Q: What surface of the target does the binder cover?

A: The target is a restriction endonuclease from unclassified Eubacteriales, possibly just one domain of it. The binder, a nanobody, covers a mostly helical patch formed by the two ends of that chain, with hydrophobic side chains lying among charged ones. All structures and outcomes here are computed, and no experiment supports them.

Q: The target sequence is: MDGREFERFCAMLLQKNGFTKVQLTQASGDQGVDILAEKGGVQYAIQCKCYSSDLGNTPVQEVNAGRMIYGRHVGVVMTNRYFTRGAKEAAAQTNVLLWDRDTMKDFMRNI

The starting nanobody is: QVQLVESGGGLVQAGGSLRLSCAASGSISVNSRMGWYRQAPGKQRELVAAIMYGDFTKYADSVKGRFTISRDNAKNTVYLQMNSLKPGDTAVYYCNLKRIGGRGDTDYWGQGTQVTVSS

How are residues numbered?

A: Sequentially along each chain, without an antibody numbering scheme. Replacements are always in the binder, and each trial builds on, and is compared with, the best design so far.

Q: What does Y53A/F56T/I100W do?

A: It is predicted to be deleterious, and no reliable complex emerges. In the starting binder's CDR2, Tyr53 covers the target's Met1, Glu5, Phe6 and Phe9, while Phe56 lies against Arg101, Met104, Lys105 and Met108. Ile100 in CDR3 meets target Met12 and Ile111. Removing the rings may leave hollows and tryptophan may crowd its site, but these effects cannot be separated.

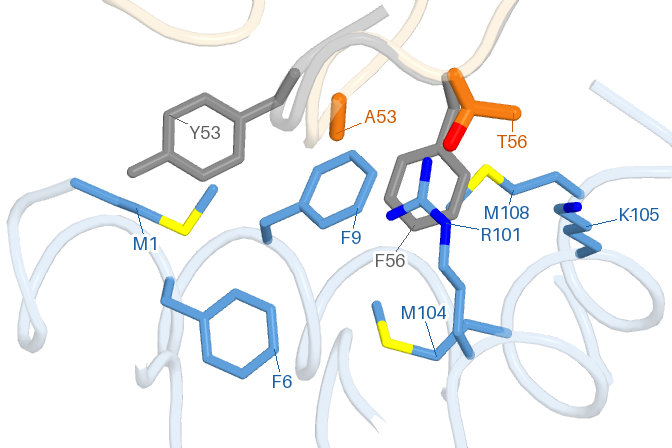
Overlay of Y53A/F56T near Phe6, Phe9 and Met104, with old side chains gray, new ones orange and target residues blue. In every panel, a dashed line is a polar contact in that particular model; the description keeps to bonds found in a majority of the models.

Q: How does M52I/G102I fare?

A: It outperforms in silico and becomes the best design so far. Ile52 keeps methionine's contacts with target Phe9 and Ile111 and adds Met108. In CDR3, Ile102 reaches target Gln15, where glycine had no lasting contact. Binder Asp55 also gains a salt bridge to Arg101, and Lys58 a hydrogen bond to the Met108 backbone. Fuller packing is a plausible explanation.

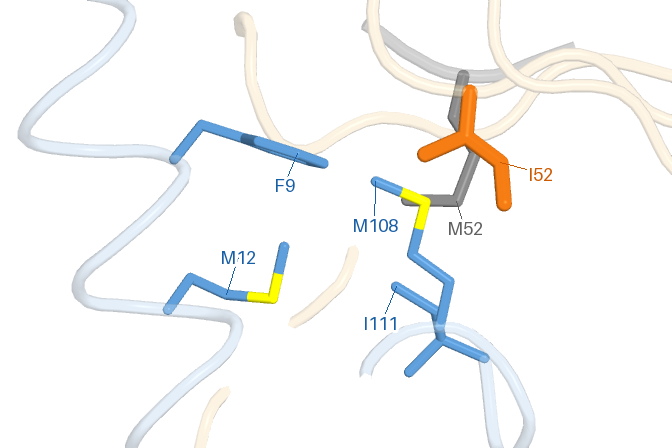
M52I with target Phe9, Met12, Met108 and Ile111.

Q: What about V30I/D55I?

A: The pair is computed to be unfavorable and is dropped. Val30 in CDR1 grazes target Glu5 and Phe9, whereas Ile30 makes no steady contact. Ile55 gives up the salt bridge to target Arg101, keeps the backbone hydrogen bond to it, and rests against Met1 and Asn80. The new packing apparently fails to offset the losses.

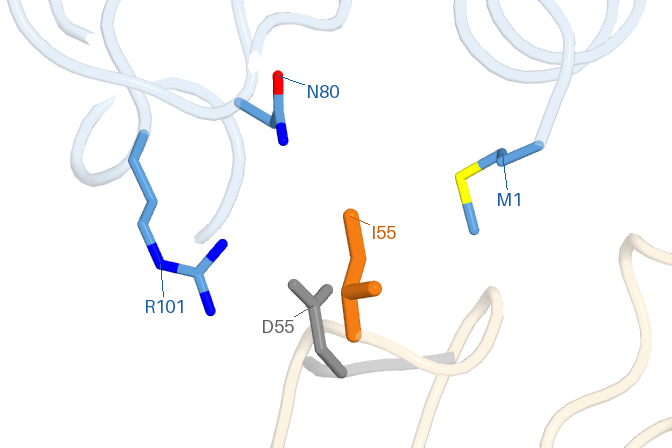
D55I with target Met1, Asn80 and Arg101.

Q: And Y53F/D55I?

A: This is predicted to be neutral, so it is not kept. Without the hydroxyl, Phe53 still covers target Met1, Phe6 and Phe9, and also touches Glu5. Ile55 again trades the salt bridge for contact with Asn80, while binder Phe56 reaches Phe9. Gains and losses may roughly cancel.

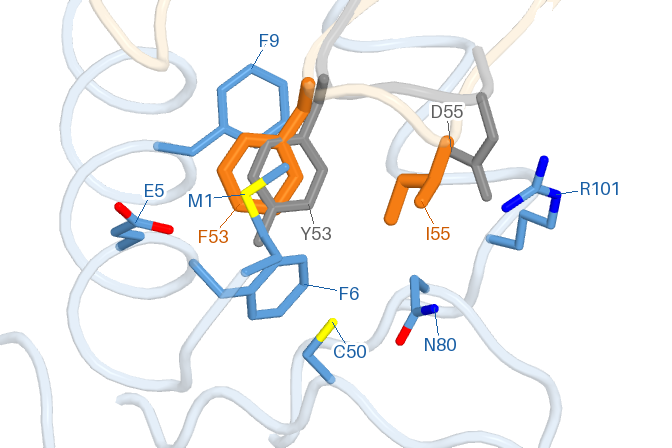
Y53F/D55I with target Met1, Phe6, Phe9, Asn80 and Arg101.

Q: What happens with K58Q/G101W?

A: It is predicted to destabilize the complex severely, leaving no dependable pose. Binder Lys58 hydrogen-bonds to the backbone of target Met108 and Ile111, and binder Gly101 uses its own backbone to bond with Lys16. Glutamine is shorter than lysine and uncharged, and tryptophan may not fit where glycine does. Either could be responsible.

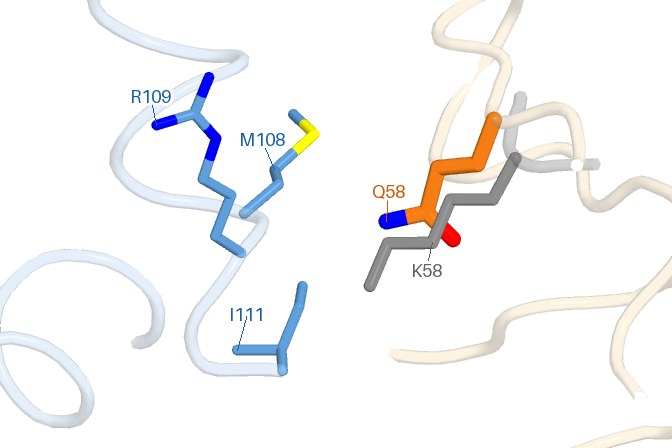
K58Q with target Met108, Arg109 and Ile111.

Q: What is the result of Y53F/G54R?

A: It is computed to be favorable, and both replacements carry forward. Phe53 retains target Met1, Phe6 and Phe9 and adds Cys50. Arg54 lies against Met1, which glycine did not steadily touch. The nonpolar ring and arginine's long stem probably cover this hydrophobic corner more completely.

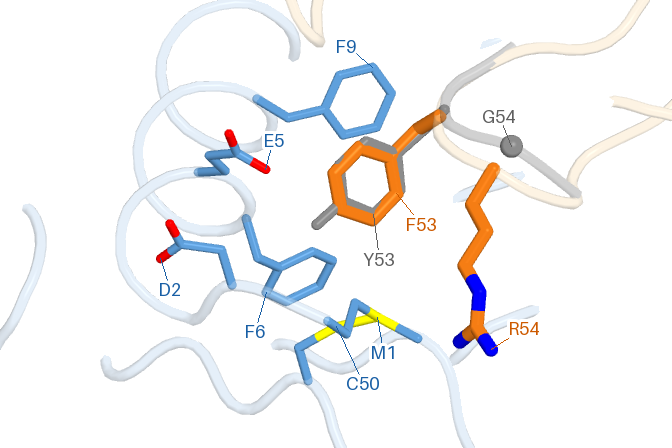
Y53F/G54R with target Met1, Phe6, Phe9 and Cys50.

Q: How about F53D/K58M?

A: It underperforms badly in silico, with no trustworthy placement of the binder. Aspartate puts a charge where Phe53 nestles among target Met1, Phe6, Phe9 and Cys50, which is likely to be costly. Methionine approaches lysine in length but cannot donate its hydrogen bonds to the target backbone.

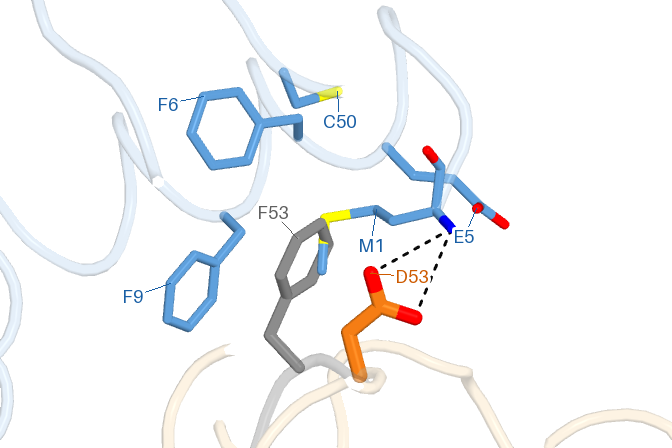
F53D with target Met1, Phe6, Phe9 and Cys50.

Q: What does V30N/F56S give?

A: A strongly deleterious prediction, and an uncertain pose. Val30 touches target Glu5, while Phe56 spans Asn80, Arg101, Met104, Lys105 and Met108. Both positions turn polar, and serine is probably too small to cover the methionines and the nonpolar stems of arginine and lysine.

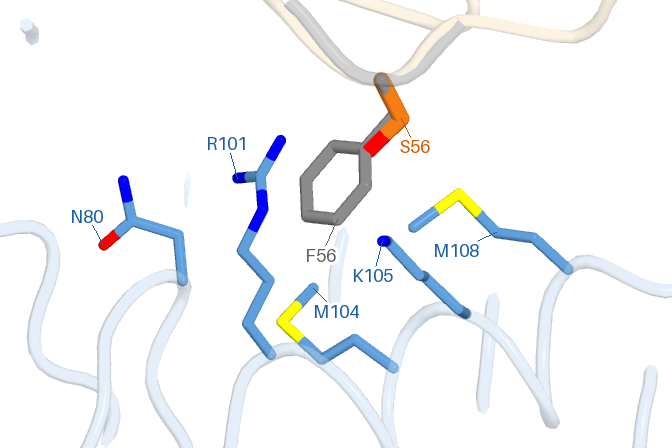
Overlay of F56S near target Arg101, Met104, Lys105 and Met108.

Q: And N31Y/F53Q/F56G?

A: These are computed to be highly unfavorable, and the binder finds no clear position. Asn31 in CDR1 sits against target Phe9 and Met12, where tyrosine would need more room. Both CDR2 rings disappear as well, presumably uncovering the surfaces around Phe6 and Met104.

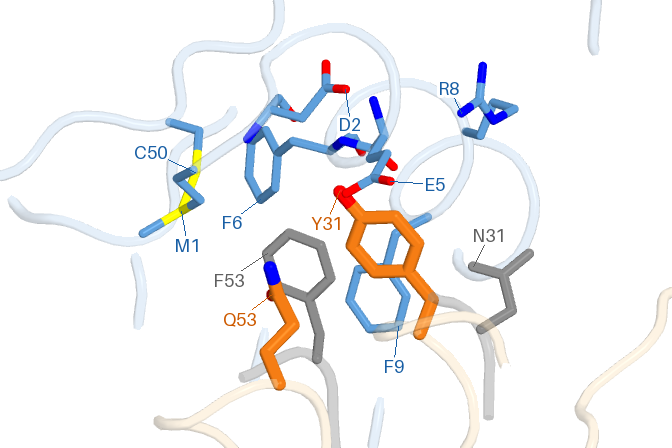
Overlay of N31Y/F53Q near target Met1, Phe6, Arg8 and Phe9.

Q: What comes of F53S/I102V?

A: The complex is predicted to be greatly destabilized, with no credible pose. Serine offers little to the hydrophobic cluster around Phe53, and valine shortens the side chain that meets target Gln15. The first is the larger chemical change, though its effect is not isolated.

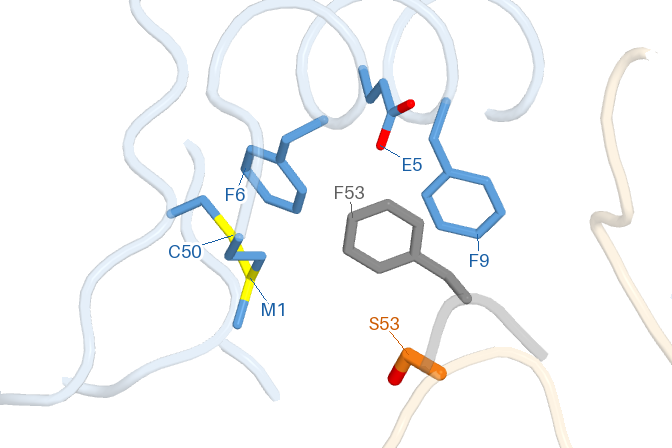
Overlay of F53S near target Met1, Phe6, Phe9 and Cys50.

Q: How does R33K/F53L/F56A compare?

A: It is predicted to be neutral and is not adopted. The binder sits differently: Leu53 meets target Val74, Asn95 and Leu97, and Ala56 meets His73. Lys33 in CDR1 bonds to the Gly40 backbone, whereas Arg33 brushed Ile111. The tie therefore does not show that smaller side chains suit the original site.

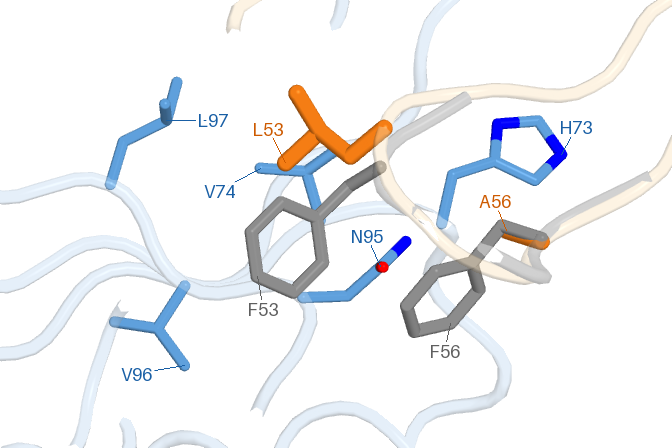
Overlay of F53L/F56A near target His73, Val74, Asn95 and Leu97.

Q: What about D55Q/F56T/G101L?

A: It underperforms by a wide margin in silico. The pose shifts here too, with Gln55 touching target His73 and hydrogen-bonding to Asn95, Thr56 skimming His73, and Leu101 lying against Trp99 and Phe107. These contacts seem a poor exchange for Asp55's salt bridge, Phe56's broad packing and Gly101's bond to Lys16.

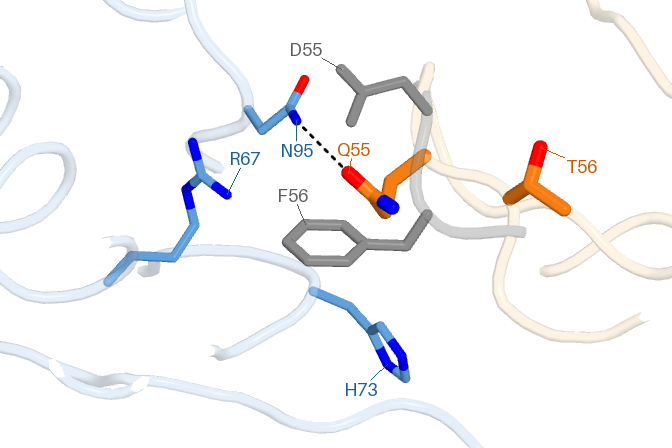
Overlay of F56T/D55Q near target Arg67, His73 and Asn95.

Q: And F53V/D55E/G101K?

A: The prediction is sharply unfavorable, with no reliable binding arrangement. Valine is hydrophobic but has less reach than Phe53, and glutamate lengthens the acid paired with target Arg101. Binder Lys101 would bring a positive charge close to target Lys16. Any of these could contribute.

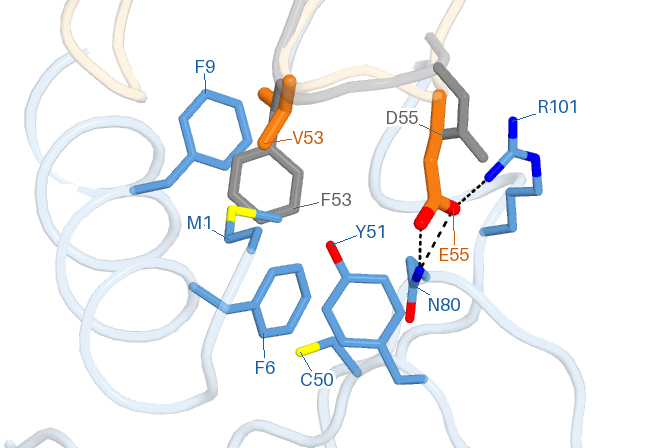
F53V/D55E with target Phe6, Phe9, Asn80 and Arg101.

Q: What does F53L/K58I/G101P do?

A: It is predicted to be very deleterious. The binder relocates, placing Leu53 against target Val74 and Asn95 through Leu97, while Ile58 and Pro101 make only glancing contacts. Their predecessors' hydrogen bonds to Met108, Ile111 and Lys16 are gone, which may help explain the decline.

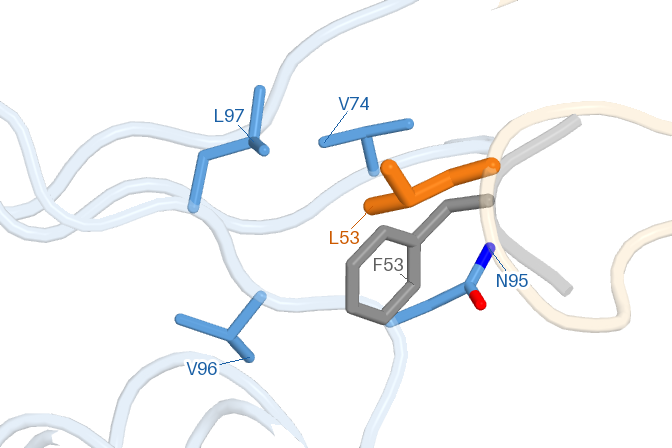
Overlay of F53L near target Val74, Asn95, Val96 and Leu97.

Q: How does D55E/K58R turn out?

A: It is computed to be unfavorable and is set aside. Glu55 preserves the salt bridge to target Arg101 and hydrogen-bonds to Asn80, but loses the backbone bond to Arg101. Arg58 keeps lysine's partners. Meanwhile binder Phe53 loses Cys50 and Arg54 loses Met1, so the larger side chains may nudge CDR2 out of place despite conserving charge.

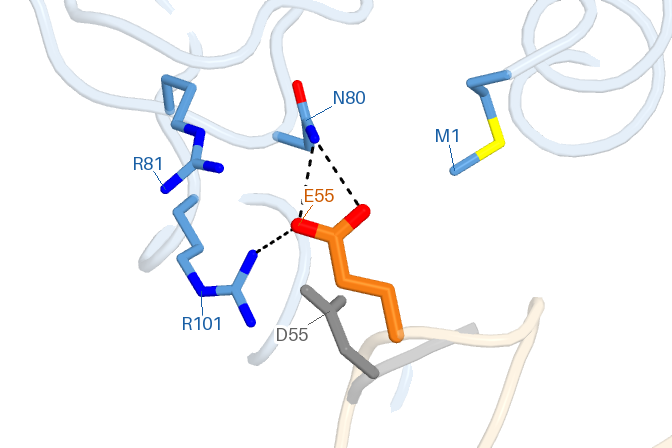
D55E with target Met1, Asn80, Arg81 and Arg101.

Q: What about N31I/R33K/D55I?

A: This combination is predicted to be beneficial and becomes the best design so far. Ile31 adds target Arg8 to asparagine's contacts with Phe9 and Met12. Lys33 settles against Ile111 and bonds to its backbone, where arginine hardly touched. Ile55 again exchanges the salt bridge for Asn80 contact, and binder Phe56 gains Phe9 as Phe53 loses Cys50. D55I has now appeared in losing, neutral and winning variants, so its companions seem to matter.

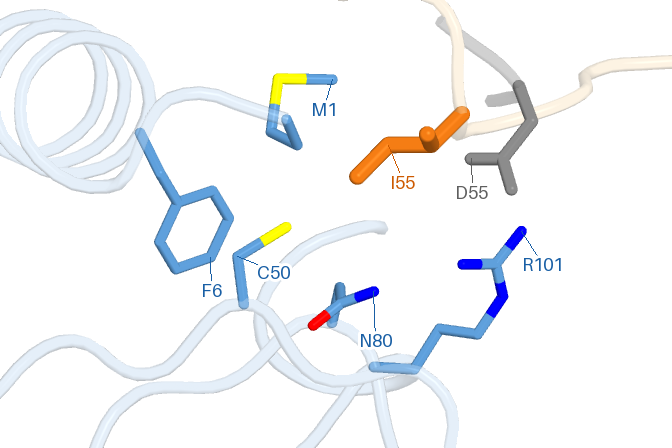
D55I with target Met1, Phe6, Asn80 and Arg101.

Q: And F56K/I100T?

A: It is predicted to destabilize the complex heavily, and the pose becomes doubtful. Lysine replaces a ring lodged among target Phe6, Phe9, Met104 and Met108, and risks repulsion from Arg101. Threonine offers less nonpolar surface than Ile100 to Met12, Lys16 and Ile111.

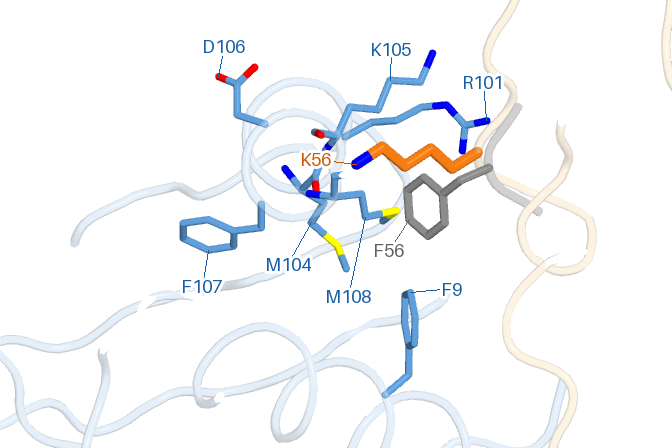
Overlay of F56K near target Phe9, Arg101, Met104 and Met108.

Q: What is the outcome of T57E/R103P?

A: The pair outperforms in silico and is carried forward. Thr57 in CDR2 only brushes target Arg101 and Lys105, whereas Glu57 forms a salt bridge with Arg101, restoring an acidic partner. Neither arginine nor proline at binder position 103 steadily contacts the target, but neighboring Ile102 gains Lys16. Proline may help by shaping CDR3, although the credit cannot be divided.

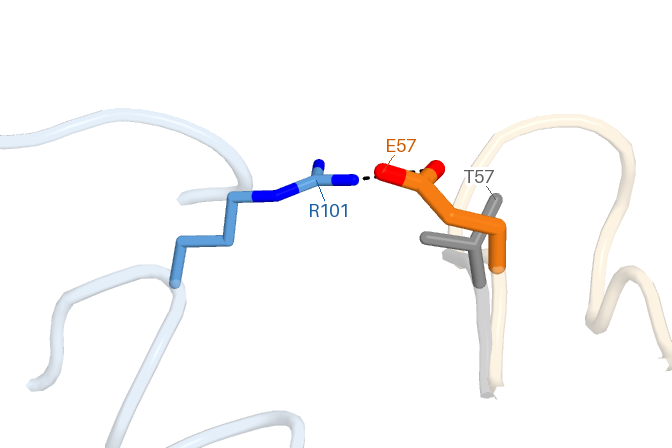
T57E with target Arg101.

Q: How does F56W/E57P/G101L fare?

A: It is computed to be strongly unfavorable, yielding no convincing pose, and is discarded. Tryptophan may overfill the site of Phe56, proline removes the salt bridge to target Arg101, and leucine may disturb the backbone through which binder Gly101 bonds to Lys16.

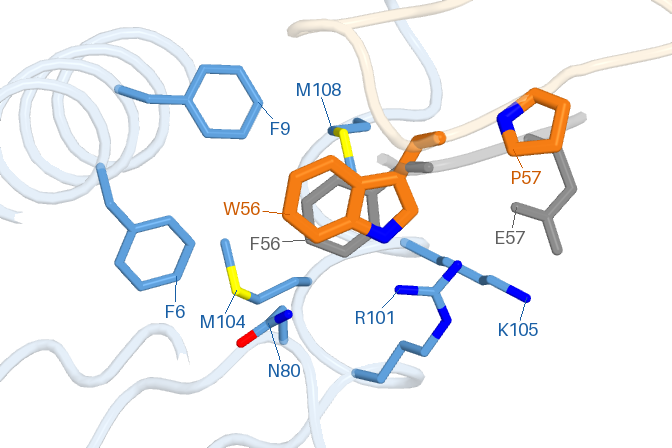
F56W/E57P with target Phe9, Arg101, Met104 and Met108.

Q: Which design is best overall?

A: The one carrying N31I/R33K/M52I/Y53F/G54R/D55I/T57E/G102I/R103P. It far outperforms the start in silico, and its interface is predicted with confidence.

Its sequence is: QVQLVESGGGLVQAGGSLRLSCAASGSISVISKMGWYRQAPGKQRELVAAIIFRIFEKYADSVKGRFTISRDNAKNTVYLQMNSLKPGDTAVYYCNLKRIGIPGDTDYWGQGTQVTVSS

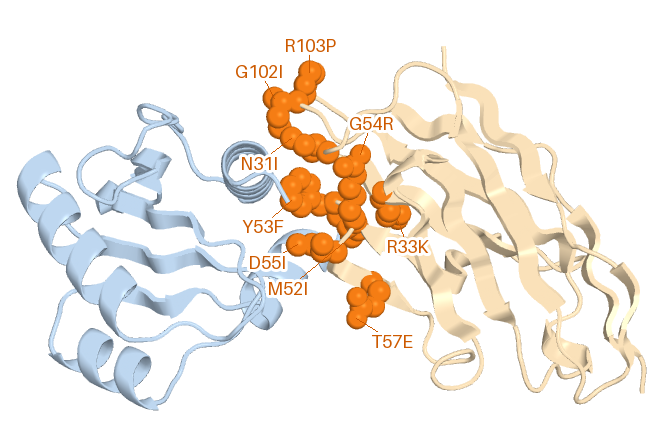
The whole final complex, with the target pale blue, the binder pale orange and side chains that differ from the start as orange spheres.

Q: What does this target want from a binder?

A: The predictions favor a hydrophobic center built on CDR2, with Phe53 against target Met1, Phe6 and Phe9, and Phe56 against Met104 and Met108. Binder isoleucines at 31, 52, 55, 100 and 102 extend the packing over Phe9, Met12, Gln15 and Asn80, with Arg54 covering Met1.

Around that center, they favor matched polar groups: binder Glu57 for target Arg101, Asp105 and the Gly101 backbone for Lys16, and Lys33 and Lys58 for the Ile111 backbone.

They disfavor small, polar or charged residues at binder positions 53 and 56, tryptophan at 56, and replacing Lys58 or Gly101, though all these changes came in combinations. Every variant lacking a ring at 53 or 56 either moves or has no reliable pose.